The target, from a gammaproteobacterial methyl-accepting chemotaxis protein: SDTTRSIDVLSARIEQAVEEVKGLEVATGNIETILKVINDIADQTNLLALNAAIEAARAGESGRGFAVVADEVRTLAQRTQQSTTEIRNMIEQLQSGASAVSAAMNESKYTADDAVQKAQLANESLQRIRG

Our starting design, a 90-residue minibinder: SESKREFRKRLRRKLRRLFKEYQIMQKAKQVVIKGIEDGESPEDILFSAAREVAVAMIAANADDDDPLVSPETVERLREAVARIDAARAQ

Predicted structure:
């Protein structure tokens, strides 16, 4: 019937949307992994800059240029770590939103499947009456 | 209250900036690896890696409408790199 076909089309669209949400969940998970790598290199760069600043101080007047560079490299590394935290928070918002959408779509799928089952049972009952 | 489109734009901008910072720092790591392979002193390696980051920061901000650091910081870096290069030329 037209009702059964409409529910089947809705169910197919729900399944497609669920797959798209799963793709988003995979992508956000991959970004989380990349953020960990970037945070680690920022830690290493921060230590490098600290050591460079110490050596620049030991060089006295000859190290003044290096001291300025070391300070700015350290600032960059610290800002990078702050940025990974901010992006992680945004990624968590995307993941939470994706989970909420997935849950809503699963509920819609259940409702659609239930409607199809009820329509089929009704049709079988009608066939038995005629037969 | 932020629309999904505005959120995505903000996230893309932050990711783009983060990857620029990462690429700059990766250059420093490569300088450290090369210096170790070439038998350079730890002090020379540290200074070369830090200088490479500064040069990369200057270059990244020269033609960018979304600069990583302030114009004041770029000028400080330019002066510092010039001082380093003059000292090493002697």
């Amino acid at each position: 019937s037209d009702t059964t076909r409409s529910i089947d089309v809705l169910s197919a669209r729900i399944e497609q949307a669920v797959e798209e949400v799963k793709g988003l969940e995979v992508a956000t998970g991959n970004i989380e992994t990349i953020l960990k790598v970037i945070n680690d290199i920022a830690d290493q760069t921060n230590l490098l800059a600290l050591n460079a600043a110490i050596e620049a101080a030991r060089a006295g007047e000859s190290g003044r240029g290096f001291a300025v560079v070391a300070d700015e490299v350290r600032t960059l590394a610290q800002r990078t770590q702050q940025s990974t935290t901010e992006i992680r928070n945004m990624i968590e918002q995307l993941q939470s939103g994706a989970s909420a959408v997935s849950a809503a779509m699963n509920e819609s799928k259940y409702t659609a499947d239930d409607a199809v089952q009820k329509a089929q049972l009704a049709n079988e009952s009608l066939q038995r009456i005629r037969g | 209250s932020e629309s999904k489109r505005e959120f995505r734009k903000r996230l893309r901008r932050k990711l783009r900036r983060l990857f620029k910072e990462y690429q700059i720092m990766q250059k420093a790591k490569q300088v450290v690896i090369k210096g170790i392979e070439d038998g350079e002193s730890p002090e020379d390696i540290l200074f070369s890696a830090a200088r490479e980051v500064a040069v990369a920061m200057i270059a990244a901000n020269a033609d960018d409408d979304d600069p990583l650091v302030s114009p004041e910081t770029v000028e400080r870096l330019r002066e510092a790199v010039a001082r380093i290069d003059a000292a090493r030329a002697q």

The site runs along the target's helices, where hydrophobic residues such as Ile38, Val69, Leu76 and Met90 lie beside charged ones such as Glu72, Arg79 and Glu86. All three binder helices reach it, and every swap is in the binder. None of these binders has been made or tested; structures and outcomes alike are predictions.

## Candidate 1

We change phenylalanine 7 to arginine, leucine 15 to histidine and glutamate 21 to aspartate. The first two cover the target around Met90 and Ile87, while the glutamate bonds with target Arg79 and Thr80.

This is expected to hurt badly, and no reliable binding arrangement emerges. Lost hydrophobic cover and a shorter acid may both contribute.

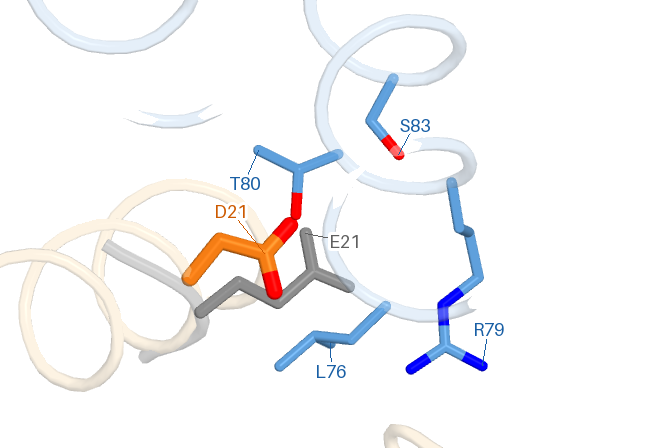
Glutamate 21 to aspartate, overlaid on the earlier pose near target Arg79 and Thr80, with the old side chain gray, the new orange and target residues blue. Here and below, any dashes link polar atoms that lie close in one sampled model; a bond that most other predictions lack is treated as absent in the text.

## Candidate 2

Next come alanine 50 to threonine and alanine 80 to glycine. The former only brushes target Ala52, Val69 and Val73; the latter rests on target Gly65 and Val68.

The pair is expected to help, and becomes the current lead. The threonine packs against all three neighbors plus target Phe66 and Ala70, while the glycine makes little contact. Filling spare room probably explains the gain, though neither swap is tried alone.

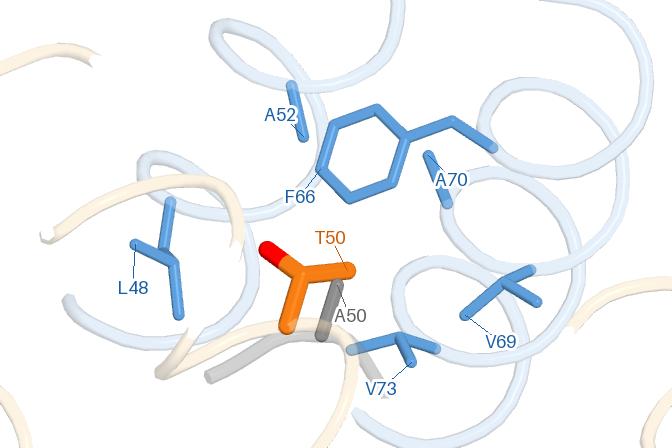
Alanine 50 to threonine, among target Ala52, Phe66, Val69 and Val73.

## Candidate 3

We take lysine 14 to histidine, leucine 68 to arginine and threonine 73 to glutamate. The originals meet target Glu86, Arg79 and Glu72, respectively.

Predicted binding suffers greatly. The histidine reduces a salt bridge to a hydrogen bond, and the glutamate sits near negative target Glu72. These costs may outweigh new bonds to target Ser83 and Arg79.

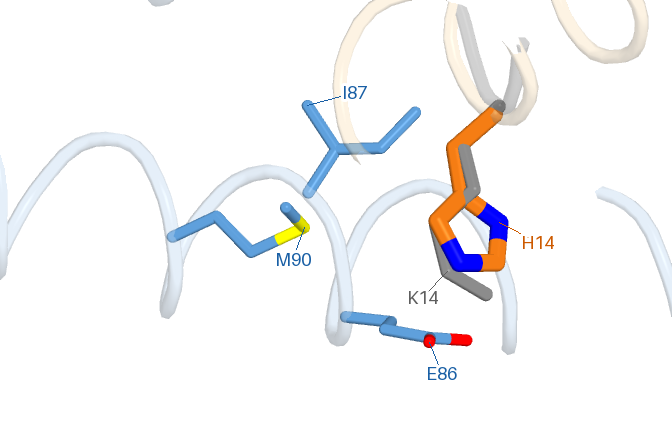
Lysine 14 to histidine, beside target Glu86, Ile87 and Met90.

## Candidate 4

Consider arginine 10 to leucine, glutamate 43 to alanine and methionine 57 to isoleucine. In order, they lie against target Met90, near Glu55 and against Leu76.

We expect these to hurt considerably. The packing partners remain and a charge repulsion disappears, so the contacts leave this result unexplained.

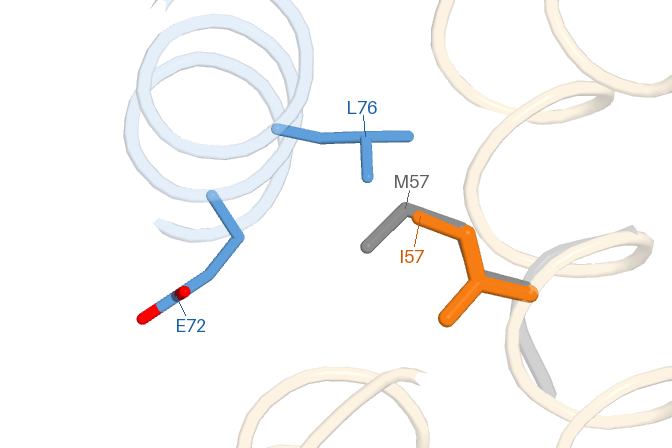
Methionine 57 to isoleucine, near target Glu72 and Leu76.

## Candidate 5

In helix 1, we swap phenylalanine 7 to tryptophan, leucine 11 to glutamate and glutamate 21 to phenylalanine. The first two share target Met90, and the third pairs with target Arg79.

A large loss is expected, with no dependable pose. Putting charge on a hydrophobic patch while removing a salt bridge is a plausible cause.

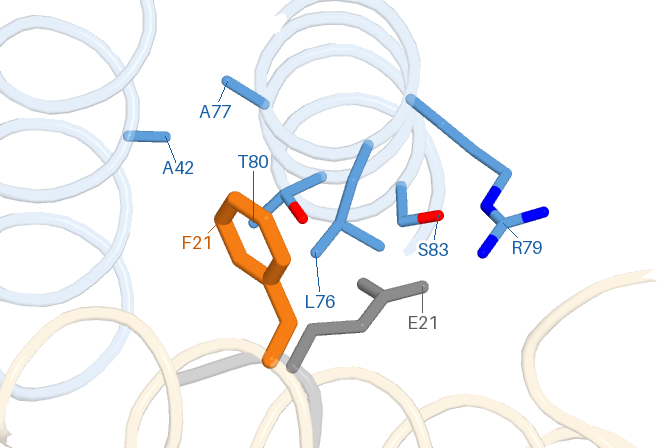
Glutamate 21 to phenylalanine, overlaid on the earlier pose near target Leu76, Arg79 and Thr80.

## Candidate 6

Helix 2 gets valine 53 to phenylalanine and alanine 54 to methionine, where it touches target Val73 and Val69.

Together they are expected to hurt severely. The ring adds target Glu72 and Leu76, but binder Thr50 loses target Ala52 and Ala70. The extra bulk may prop the surfaces apart.

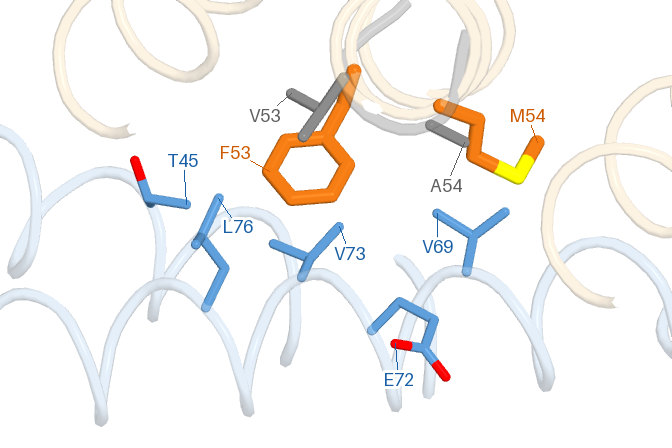
Valine 53 to phenylalanine and alanine 54 to methionine, facing target Val69, Val73 and Leu76.

## Candidate 7

Now we try phenylalanine 7 to serine, leucine 18 to glycine and alanine 49 to methionine. Their respective target partners are Met90 and Leu94, Ile38 and Ile87, and Leu48.

The expected harm is large, and the binder cannot be placed with confidence. Stripping two big hydrophobic side chains probably undermines helix 1's grip.

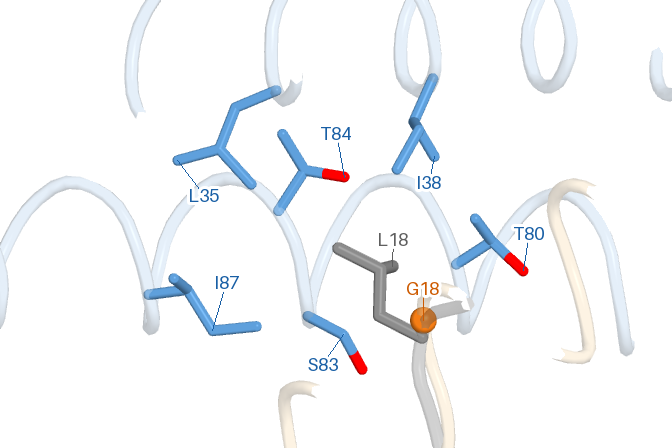
Leucine 18 to glycine, overlaid on the earlier pose near target Ile38 and Ile87.

## Candidate 8

The swaps are glutamine 26 to glutamate and threonine 50 to isoleucine. The glutamine leans on target Ile41, and the threonine nestles by target Ala52 and Val69.

Predicted binding hardly moves, so the current lead stays. The isoleucine trades target Phe66 and Ala70 for Leu48 and Ala49, while the glutamate slips from its partner. Gains and losses may cancel.

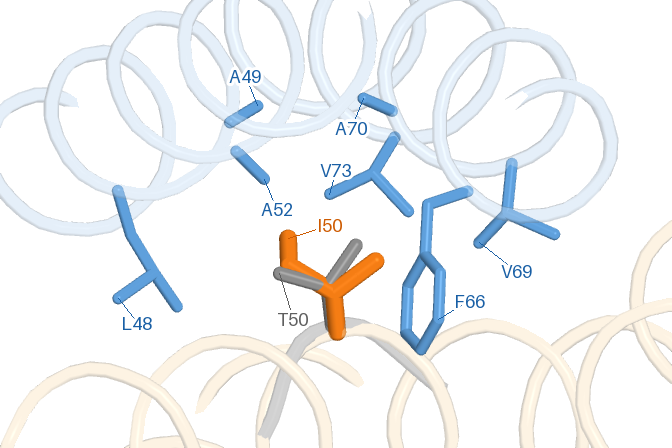
Threonine 50 to isoleucine, among target Leu48, Ala52, Val69 and Val73.

## Candidate 9

We change tyrosine 22 to isoleucine and leucine 68 to glutamate. The ring covers target Ile38 and Ile41; the leucine, in a loop, makes a backbone hydrogen bond to target Arg79.

This is expected to hurt greatly. The isoleucine keeps both partners, but the loop's bond disappears, which may be part of the cost.

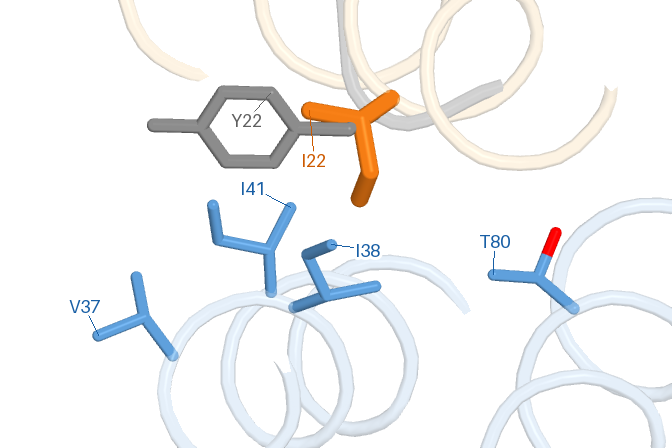
Tyrosine 22 to isoleucine, against target Ile38 and Ile41.

## Candidate 10

Take glutamate 21 to leucine with phenylalanine 47 to tyrosine. The acid bonds to target Arg79 and Thr80, and the ring meets target Phe66.

Expected binding falls sharply. Both replacements still pack, but the salt bridge and hydrogen bond vanish, and binder Thr50 loses some contact. Either loss could matter.

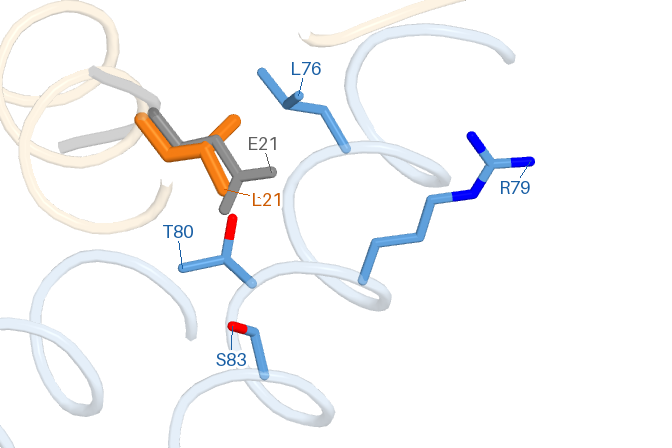
Glutamate 21 to leucine, beside target Leu76, Arg79 and Thr80.

## Candidate 11

Here we have leucine 18 to glutamine, leucine 68 to glutamine and valine 69 to isoleucine. The first spans target Ile38 and Ile87; the others lie by target Arg79.

We expect the set to hurt badly. No convincing pose remains, perhaps because a polar amide suits those isoleucines poorly.

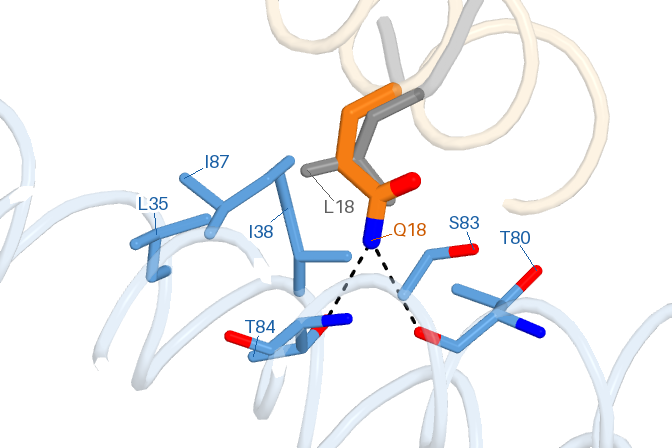
Leucine 18 to glutamine, near target Ile38 and Ile87.

## Candidate 12

We swap phenylalanine 7 to valine, tyrosine 22 to alanine and methionine 25 to glutamine. The phenylalanine covers target Met90 and Leu94, while the other two gather around target Ile41.

These are expected to hurt. The valine loses target Met90 and the alanine loses target Ile41. The glutamine's new hydrogen bonds to target Thr45 and Thr80 seemingly cannot repay the reduced packing.

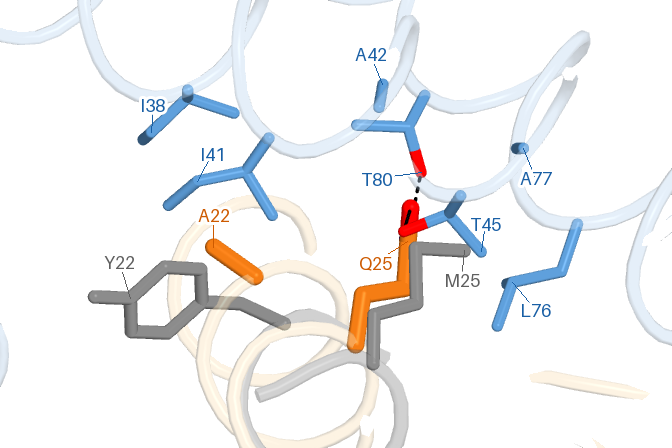
Methionine 25 to glutamine and tyrosine 22 to alanine, near target Ile38, Ile41, Thr45 and Thr80.

## Candidate 13

Next are methionine 25 to lysine and alanine 49 to arginine. The methionine touches an uncharged target patch including Ile41, Thr45 and Ala77; the alanine meets target Leu48.

Heavy damage is predicted, leaving the pose uncertain. Both charges probably face burial without an acidic partner.

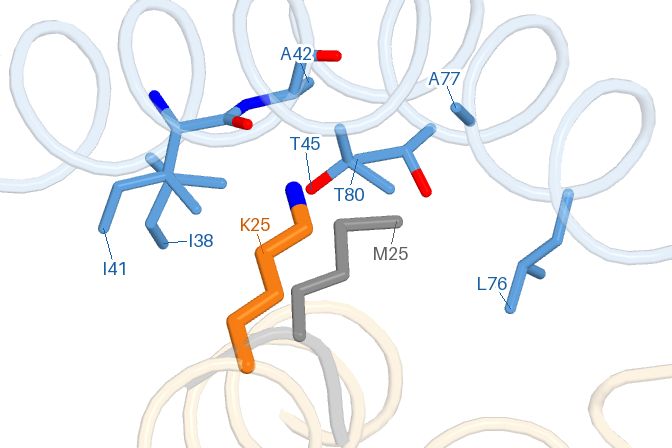
Methionine 25 to lysine, among target Ile41, Thr45 and Ala77.

## Candidate 14

We try leucine 11 to methionine, leucine 68 to phenylalanine and glycine 80 to serine. On the target, the first touches Met90 and Ile91, the second bonds to Arg79, and the third grazes Gly65.

The trio is expected to hurt a great deal. Yet they add packing on target Leu94, Leu76 and Val68. Binder Lys29 does lose target Ile41, but the contacts offer no clear explanation.

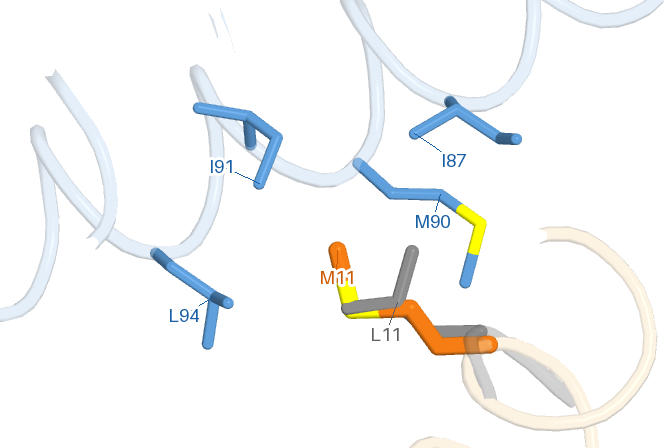
Leucine 11 to methionine, beside target Met90, Ile91 and Leu94.

## Candidate 15

Consider lysine 14 to glycine and alanine 49 to isoleucine. The lysine pairs with target Glu86 and lies across Ile87 and Met90; the alanine meets target Leu48.

We expect a steep drop. Both replacements make only glancing contact. The missing salt bridge and packing are likely costs, and glycine may also loosen the helix.

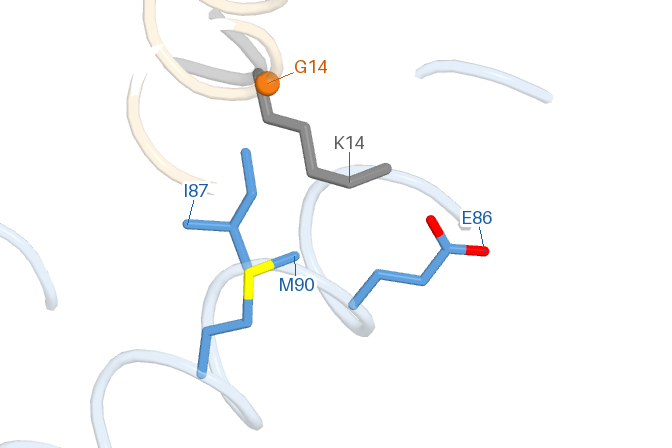
Lysine 14 to glycine, near target Glu86, Ile87 and Met90.

## Candidate 16

Now come glutamate 6 to phenylalanine, alanine 54 to glycine and isoleucine 84 to methionine. The glutamate has no consistent partner, the alanine touches target Val69, and the isoleucine covers target Gly65, Phe66 and Val69.

This combination is expected to help, and all three join the current lead. The methionine keeps the same partners, and the other two make little or no contact. Binder Leu77 now reaches target Val69, perhaps using room left by the glycine, but no single swap can be credited.

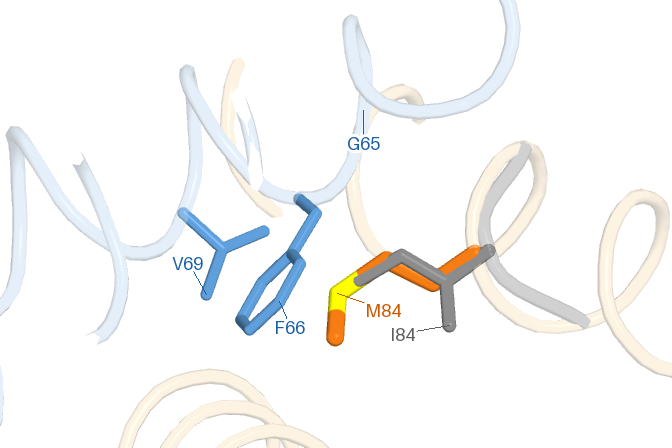
Isoleucine 84 to methionine, against target Gly65, Phe66 and Val69.

## Candidate 17

We change methionine 25 to glutamine and arginine 83 to glutamate. The methionine packs around target Ile41 and Thr45, and the arginine sits near positive target Arg64.

Little difference is expected, and the current lead stands. The glutamine hydrogen-bonds to target Thr45 and Thr80, and the glutamate forms a salt bridge with target Arg64. These gains may just offset lost hydrophobic packing.

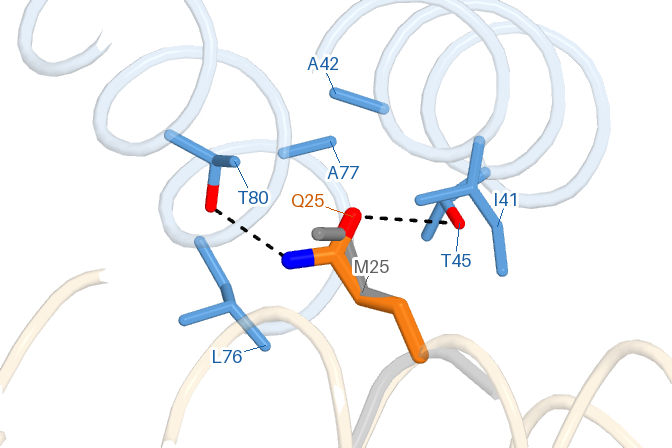
Methionine 25 to glutamine, near target Thr45, Leu76 and Thr80.

## What the predictions favor

The best design is candidate 16, which also carries candidate 2's swaps and is predicted to bind far better than the start: SESKRFFRKRLRRKLRRLFKEYQIMQKAKQVVIKGIEDGESPEDILFSATREVGVAMIAANADDDDPLVSPETVERLREGVARMDAARAQ

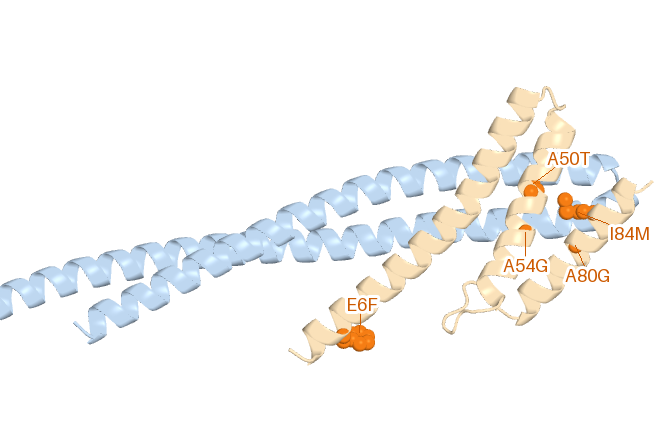
The final complex, with the target pale blue, the binder pale orange and side chains that differ from the start as orange spheres.

Because swaps always come in groups, lessons about single positions are inferences. Along binder helix 1, the predictions favor large hydrophobic or aromatic side chains at 7, 11, 15, 18 and 22. They also favor keeping binder Lys14 opposite target Glu86, binder Glu21 by target Thr80, and binder Leu68 with its backbone bond to target Arg79. Position 25 suits methionine and may tolerate glutamine.

Around target Val69, a close fit appears preferable: threonine or perhaps isoleucine at binder position 50, very small residues at 49, 54 and 80, and a hydrophobic one at 84. The predictions discourage crowding helix 2, trimming helix 1's hydrophobic face, and placing unpaired charges against the target's nonpolar surface.